The binder covers a patch of strands, loops and a short helical stretch on the bacterial cupin fold metalloprotein WbuC, where basic side chains lie beside aromatic and aliphatic ones.

Target: MQIIDQHLLDALSLAARKSPRLRKNHNLHVSYDDPCQRLLNAVEPGSYIRPHRHLEFAKPECFVLLRGRMTVLIFNDDGRIEQIVPLSVGAGCQGIDIPSGFWHSMVSLVPGSIFFETKPGPYHPLSDKDFAPWAPAEGSPEAGDYLKALESAVRPR

Starting design, a 64-residue minibinder: MTNEQLIKMIKIRYGQLKIMYSDADGVLAMEKEKFDYVMSKEGSRNKKALEEYLDELEDYLRDV

In silico complex, binder last:
């Protein structure tokens, strides 16, 4: 039994800040074989989540923001931003349910941002994600400028 | 888990990382350095280091 409390969230955000990629997940399920996959994701500003889609049939992802501020981006097949969904706690939009096949990413706008995620299992690492070929690879020289462009597109005035 | 079980799982997950991140040379270079350490004589005896590296590999593979 795991309790999702402030101590867990703070420890996870600290781990994310120390991570080279500025994010860290925390699994609530026991293994990739669990039919009910549930996890926390702490994502710090500056973390580049490469646009991707999930290929497995009927495996949507549901995201709910627990704290901080994040924005979900939906892209068309050409890599243009098709939809911008700002997430906030207690007002406006708190979460999103994304069907399989949609190109998406997320941008963290506030330190300490954490969302809860669930999707159907089992989880298969090598068949789950399709990374967008029009987006730079994580850790590439182009990734920083691309992330800055995404951040500029989603920041409120 | 024992150190031997952790090492076996780390090898499996590292192989999966190389496939999933095959176009991410920067990630692969950094993770190879960490993998080589935990497979070394010193690293393989350090259970905390093995547990932490397995957790990092699974973080990459699960991601978002």
């Amino acid at each position: 039994m795991q309790i999702i409390d402030q101590h867990l969230l703070d420890a996870l955000s600290l781990a994310a800040r120390k991570s080279p990629r500025l994010r860290k997940n925390h699994n609530l399920h026991v293994s990739y074989d669990d039919p009910c996959q549930r996890l926390l994701n702490a994502v710090e500003p500056g973390s580049y989540i490469r646009p991707h889609r999930h290929l497995e049939f009927a495996k949507p992802e549901c995201f709910v923001l627990l704290r901080g501020r994040m924005t979900v981006l939906i892209f068309n097949d050409d890599g243009r931003i098709e939809q911008i969904v700002p997430l906030s706690v207690g007002a406006g939009c708190q979460g999103i349910d994304i069907p399989s096949g949609f190109w998406h990413s997320m941008v963290s706008l506030v330190p300490g941002s954490i969302f809860f995620e669930t999707k159907p299992g089992p989880y298969h690492p090598l068949s789950d994600k399709d990374f967008a070929p029009w987006a730079p690879a994580e850790g590439s020289p182009e990734a920083g400028d691309y992330l800055k462009a995404l951040e500029s597109a989603v920041r409120p005035r | 888990m024992t150190n031997e079980q952790l090492i076996k799982m780390i090898k499996i997950r590292y192989g999966q990382l190389k496939i999933m991140y095959s176009d991410a040379d920067g990630v692969l270079a950094m993770e190879k350095e960490k993998f080589d350490y935990v497979m070394s004589k010193e690293g393989s005896r350090n259970k905390k280091a093995l547990e932490e590296y397995l957790d990092e590999l699974e973080d990459y593979l699960r991601d978002v």

Every structure and outcome here is computed, with nothing measured in a laboratory. Each variant mutates the incumbent, the best binder so far, and only improvements are carried forward.

## Variant 1

Q: Are Asp59 to Tyr and Arg62 to Asn together expected to increase affinity?

A: No, a decrease is expected. In helix 4, Asp59 salt-bridges target Arg21, and Arg62 hydrogen-bonds to target Gln37. The variant cannot be placed reliably, and neither mutation can be blamed alone.

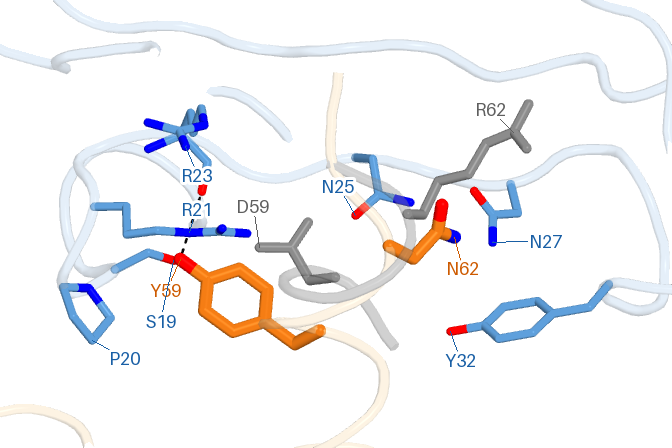
Asp59 to Tyr and Arg62 to Asn (old gray, new orange) near target Arg21, Asn25 and Tyr32 (blue). Here and below, any dashes link polar atoms that lie close in one sampled model; only those that persist from model to model count as bonds in the text.

## Variant 2

Q: Is Ile19 to Val a gain or a loss for binding?

A: A predicted gain, making this the incumbent. Both side chains reach from helix 1 to target Leu126. Binder Asp59 gains a salt bridge to target Lys24, so the benefit may be indirect.

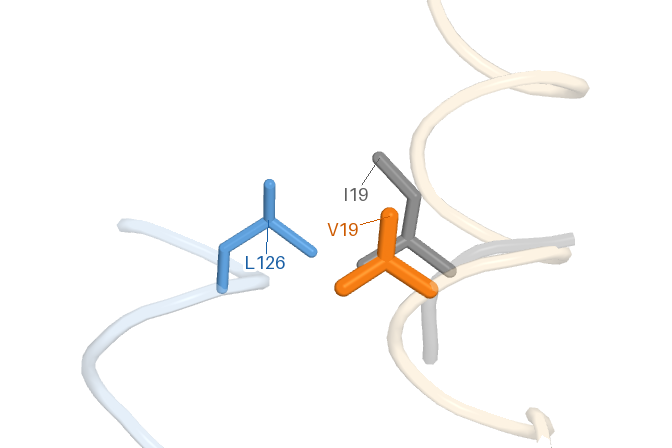
Ile19 to Val beside target Leu126.

## Variant 3

Q: Would Tyr21 to Lys be preferred over the incumbent?

A: No, the incumbent is predicted to bind far better. This helix 1 tyrosine rests against target Phe131. Lysine leaves the docking uncertain, perhaps because it removes the ring and brings positive charge near target Arg21.

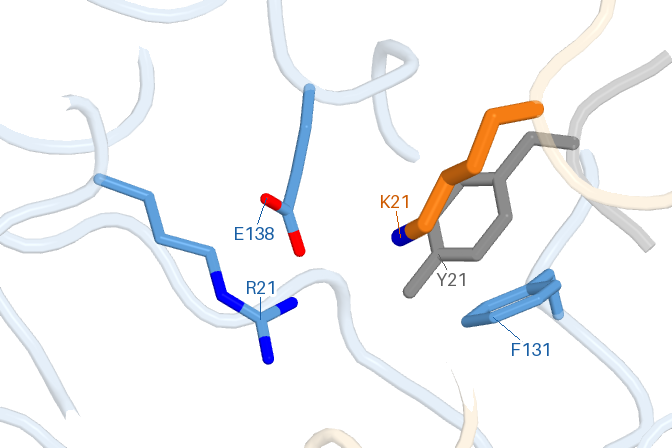
Tyr21 to Lys with target Arg21, Phe131 and Glu138.

## Variant 4

Q: Does Met20 to Val weaken binding?

A: No, predicted binding is about unchanged. This helix 1 position keeps target Phe131 and trades target Pro125 for Leu126, apparently an even hydrophobic exchange. Methionine stays.

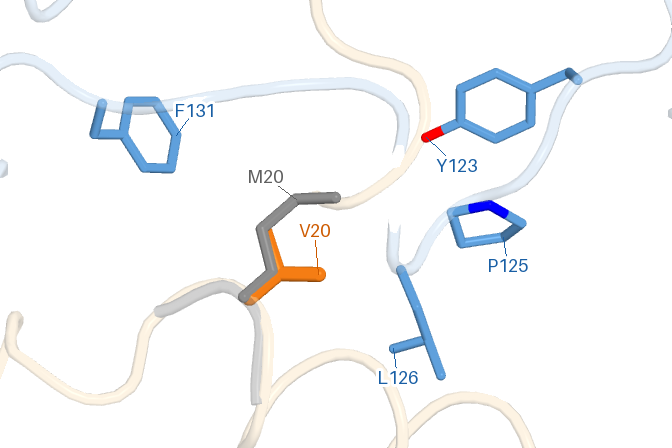
Met20 to Val among target Pro125, Leu126 and Phe131.

## Variant 5

Q: Would Glu58 to Ile outcompete the incumbent?

A: No, it is expected to lose heavily. Glu58 lies against target Tyr32, with a backbone hydrogen bond between them. The variant has no dependable placement; branched isoleucine may suit this part of helix 4 poorly.

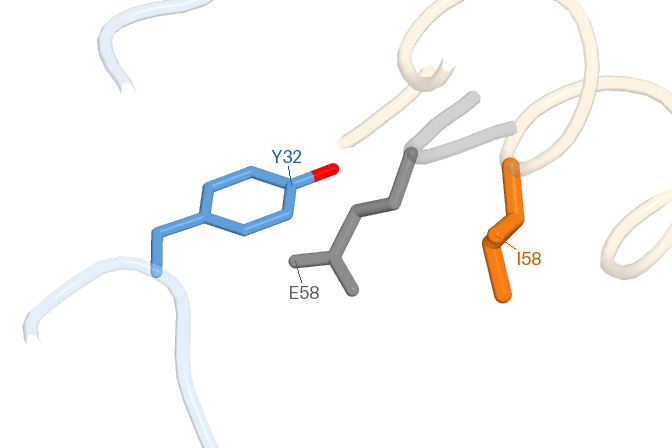
Glu58 to Ile beside target Tyr32.

## Variant 6

Q: What is the predicted effect on binding of Ala24 to Gly plus Asp59 to Ser?

A: Decline. Loop position 24 only grazes the target either way. Ser59 keeps hydrogen bonds to target Asn25 but loses the salt bridges to target Arg21 and Lys24. Lost charge is a plausible cause, though glycine may contribute.

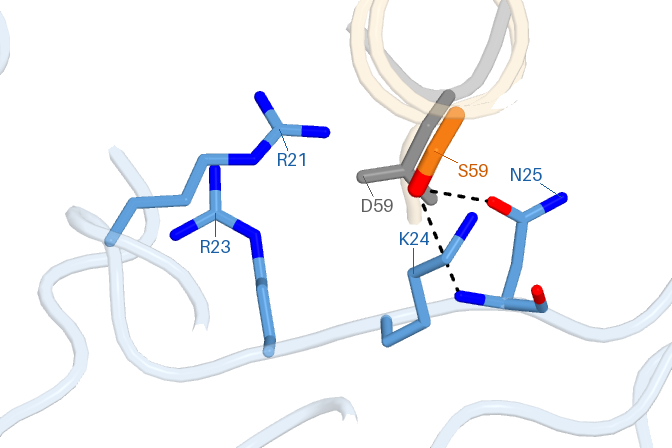
Asp59 to Ser with target Arg21, Lys24 and Asn25.

## Variant 7

Q: Should Met30 to Lys with Glu31 to Met raise affinity?

A: Yes, an increase is expected, and both are kept. In helix 2, position 30 loosens its contact with target Pro20, while position 31 has no lasting contact before or after. Binder Arg62 gains a salt bridge to target Glu117, which may help, but neither mutation can claim the credit.

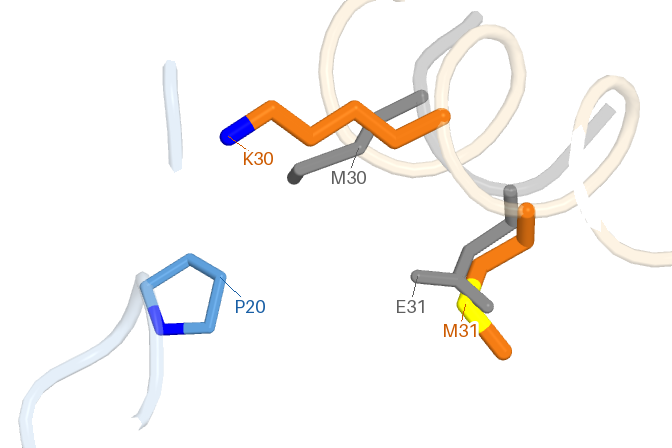
Met30 to Lys and Glu31 to Met with target Pro20.

## Variant 8

Q: Is reverting Val19 to Ile a gain or a loss?

A: A predicted loss. Contact with target Leu126 persists, but binder Val27 loses target Glu138. The extra carbon may subtly shift how the binder sits.

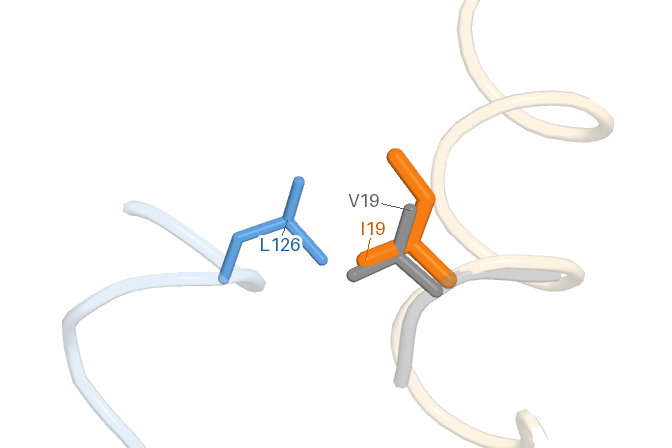
Val19 to Ile beside target Leu126.

## Variant 9

Q: Would Asp23 to Gln with Leu61 to Trp be preferred for engaging the target?

A: No, modelled binding is far worse. Asp23, in a loop, salt-bridges target Arg50, and Leu61 in helix 4 nestles against target Pro125. Lost charge, added bulk or both could explain why no reliable complex emerges.

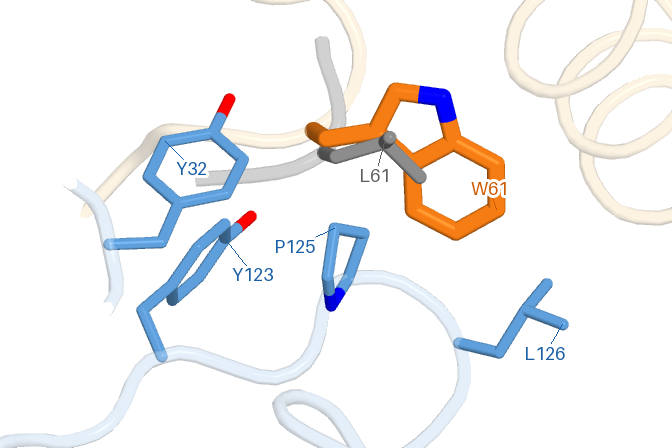
Leu61 to Trp among target Tyr32, Tyr123 and Pro125.

## Variant 10

Q: Does Ala24 to Val make a weaker binder?

A: Yes, it is predicted to. Alanine brushes target Ala137 and Glu138, whereas valine holds no steady contact. Binder Asp23 also loses its salt bridge to target Arg50, and binder Val27 loses target Glu138, suggesting a displaced loop.

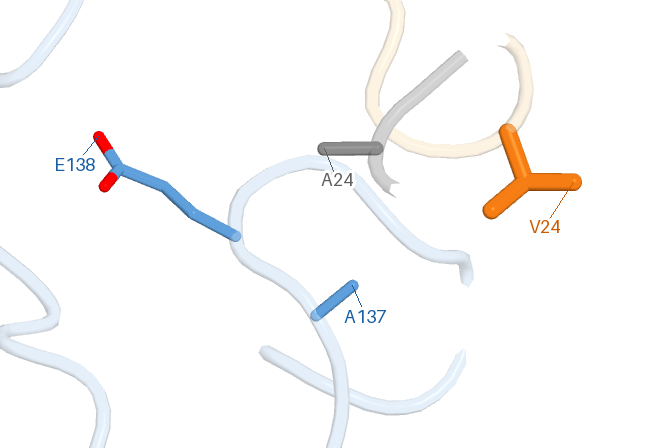
Ala24 to Val near target Ala137 and Glu138.

## Variant 11

Q: Would Lys30 to Asn with Arg62 to Tyr outcompete the incumbent?

A: Plausibly not; they are evenly matched in prediction. Asn30 gives up a faint touch on target Pro20. Tyr62 loses the salt bridge to target Glu117 but hydrogen-bonds to target His29 and Gln37, possibly compensating.

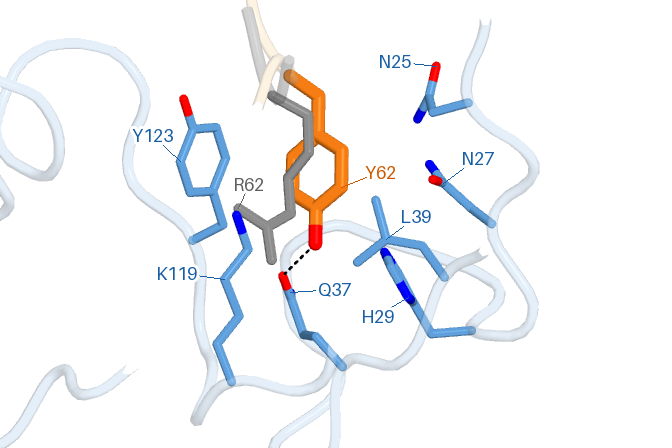
Arg62 to Tyr among target His29, Gln37 and Tyr123.

## Variant 12

Q: What verdict describes the computed effect of Gly26 to Ala on binding?

A: Improvement. Alanine joins the incumbent. It meets target Gly139, where glycine has no stable contact, and the added methyl may also steady helix 2.

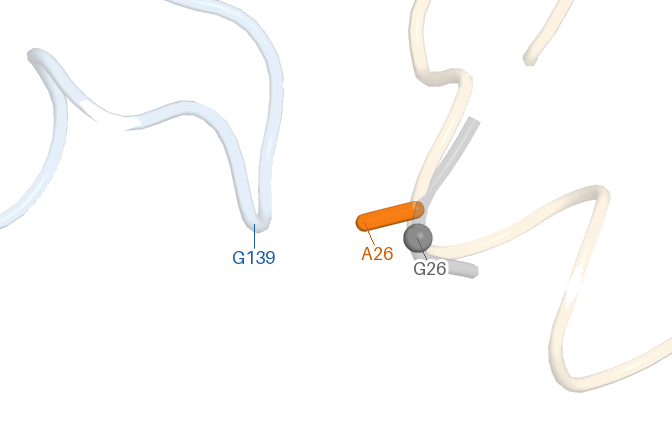
Gly26 to Ala beside target Gly139.

## Variant 13

Q: With Ala26 in the binder, is Val19 to Ile expected to increase affinity?

A: No, essentially no change is expected, so valine stays. Both touch target Leu126, and this time no other contact is lost. Valine's advantage seems to depend on its surroundings.

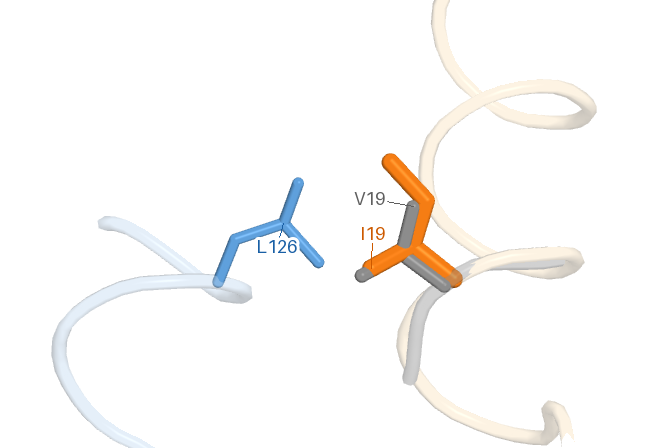
Val19 to Ile next to target Leu126.

## Variant 14

Q: Is Asp36 to Glu with Arg62 to Thr a gain or a loss?

A: Neither; the prediction is a wash. Position 36 in helix 2 stays off the interface. Thr62 gives up arginine's contacts with target Gln37, Leu39, Glu117 and Tyr123, perhaps offset by new hydrogen bonding to target Tyr32.

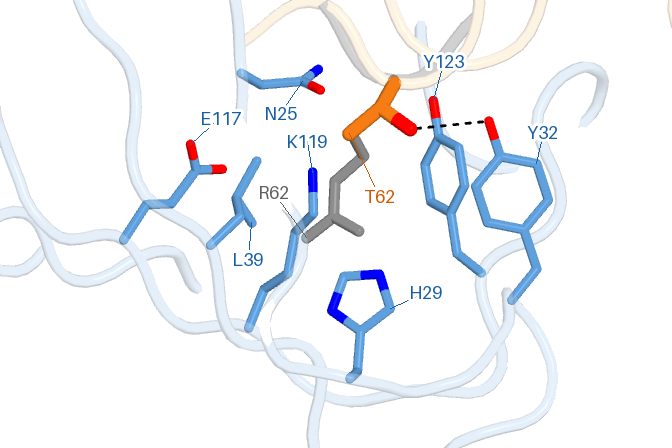
Arg62 to Thr among target Tyr32, Leu39 and Glu117.

## Variant 15

Q: Would Arg13 to Val be favored over the incumbent?

A: No, the incumbent is modelled to bind better. Arginine stretches from helix 1 to target Tyr32, which valine seems too short to reach. Binder Glu58 also loses its backbone hydrogen bond with that tyrosine, and binder Met20 loses target Lys129 and Phe131.

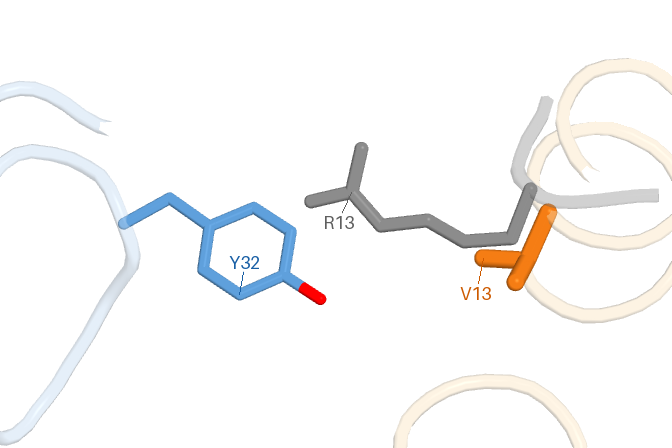
Arg13 to Val near target Tyr32.

## Variant 16

Q: Do Ala26 to His and Asp59 to Tyr weaken binding?

A: Yes, predicted binding is far weaker, with no trustworthy docking. Histidine may crowd target Gly139, and tyrosine cannot reproduce aspartate's salt bridges to target Arg21 and Lys24. Their effects cannot be separated.

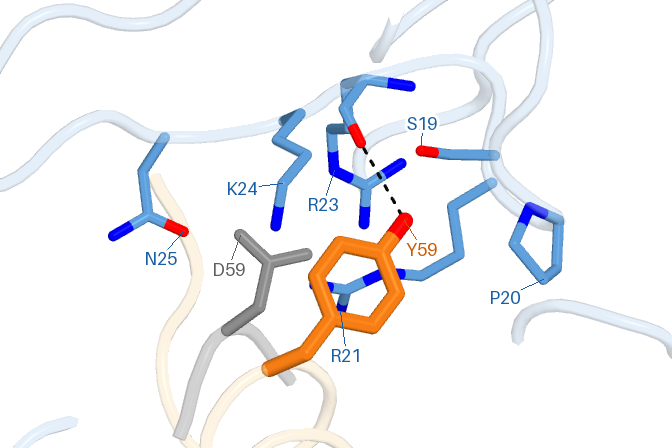
Asp59 to Tyr with target Arg21, Lys24 and Asn25.

## The final design

Variant 12 is the overall best, predicted to bind far better than the start. It carries Ile19 to Val, Gly26 to Ala, Met30 to Lys and Glu31 to Met.

Final sequence: MTNEQLIKMIKIRYGQLKVMYSDADAVLAKMKEKFDYVMSKEGSRNKKALEEYLDELEDYLRDV

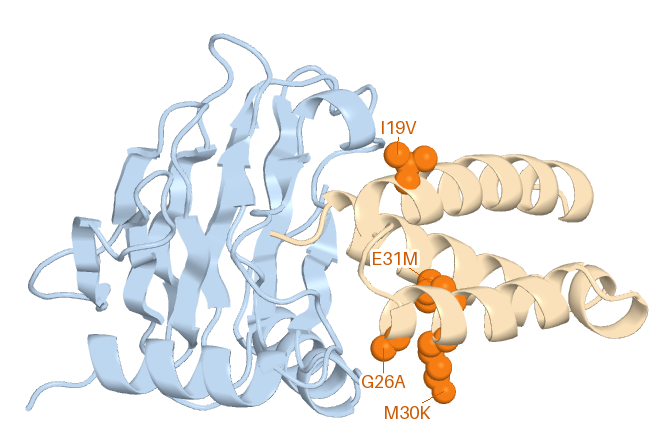
The final complex, target pale blue and binder pale orange, with mutated side chains as orange spheres.

## What this target wants

The predictions favor acidic side chains facing the target's basic ones: binder Asp59 with target Arg21 and Lys24, and binder Asp23 with target Arg50. Every variant replacing either fares worse, though always alongside another mutation. Binder Asp55 and Asp63 add untested salt bridges.

They also favor aromatic binder Tyr21 against target Phe131, and the long binder side chains Arg13 and Glu58 against target Tyr32. Modest hydrophobic residues at binder positions 19, 20 and 61 cover target Pro125 and Leu126, and alanine suits binder positions 24 and 26. Binder Lys30 and Met31 help as a pair, while position 62 appears to accept arginine, tyrosine or threonine.

The predictions discourage lysine at binder position 21, valine at 13 or 24 and isoleucine at 58. Less certainly, they also discourage removing the charge at 23 or 59 and placing bulky rings at 26, 59 or 61.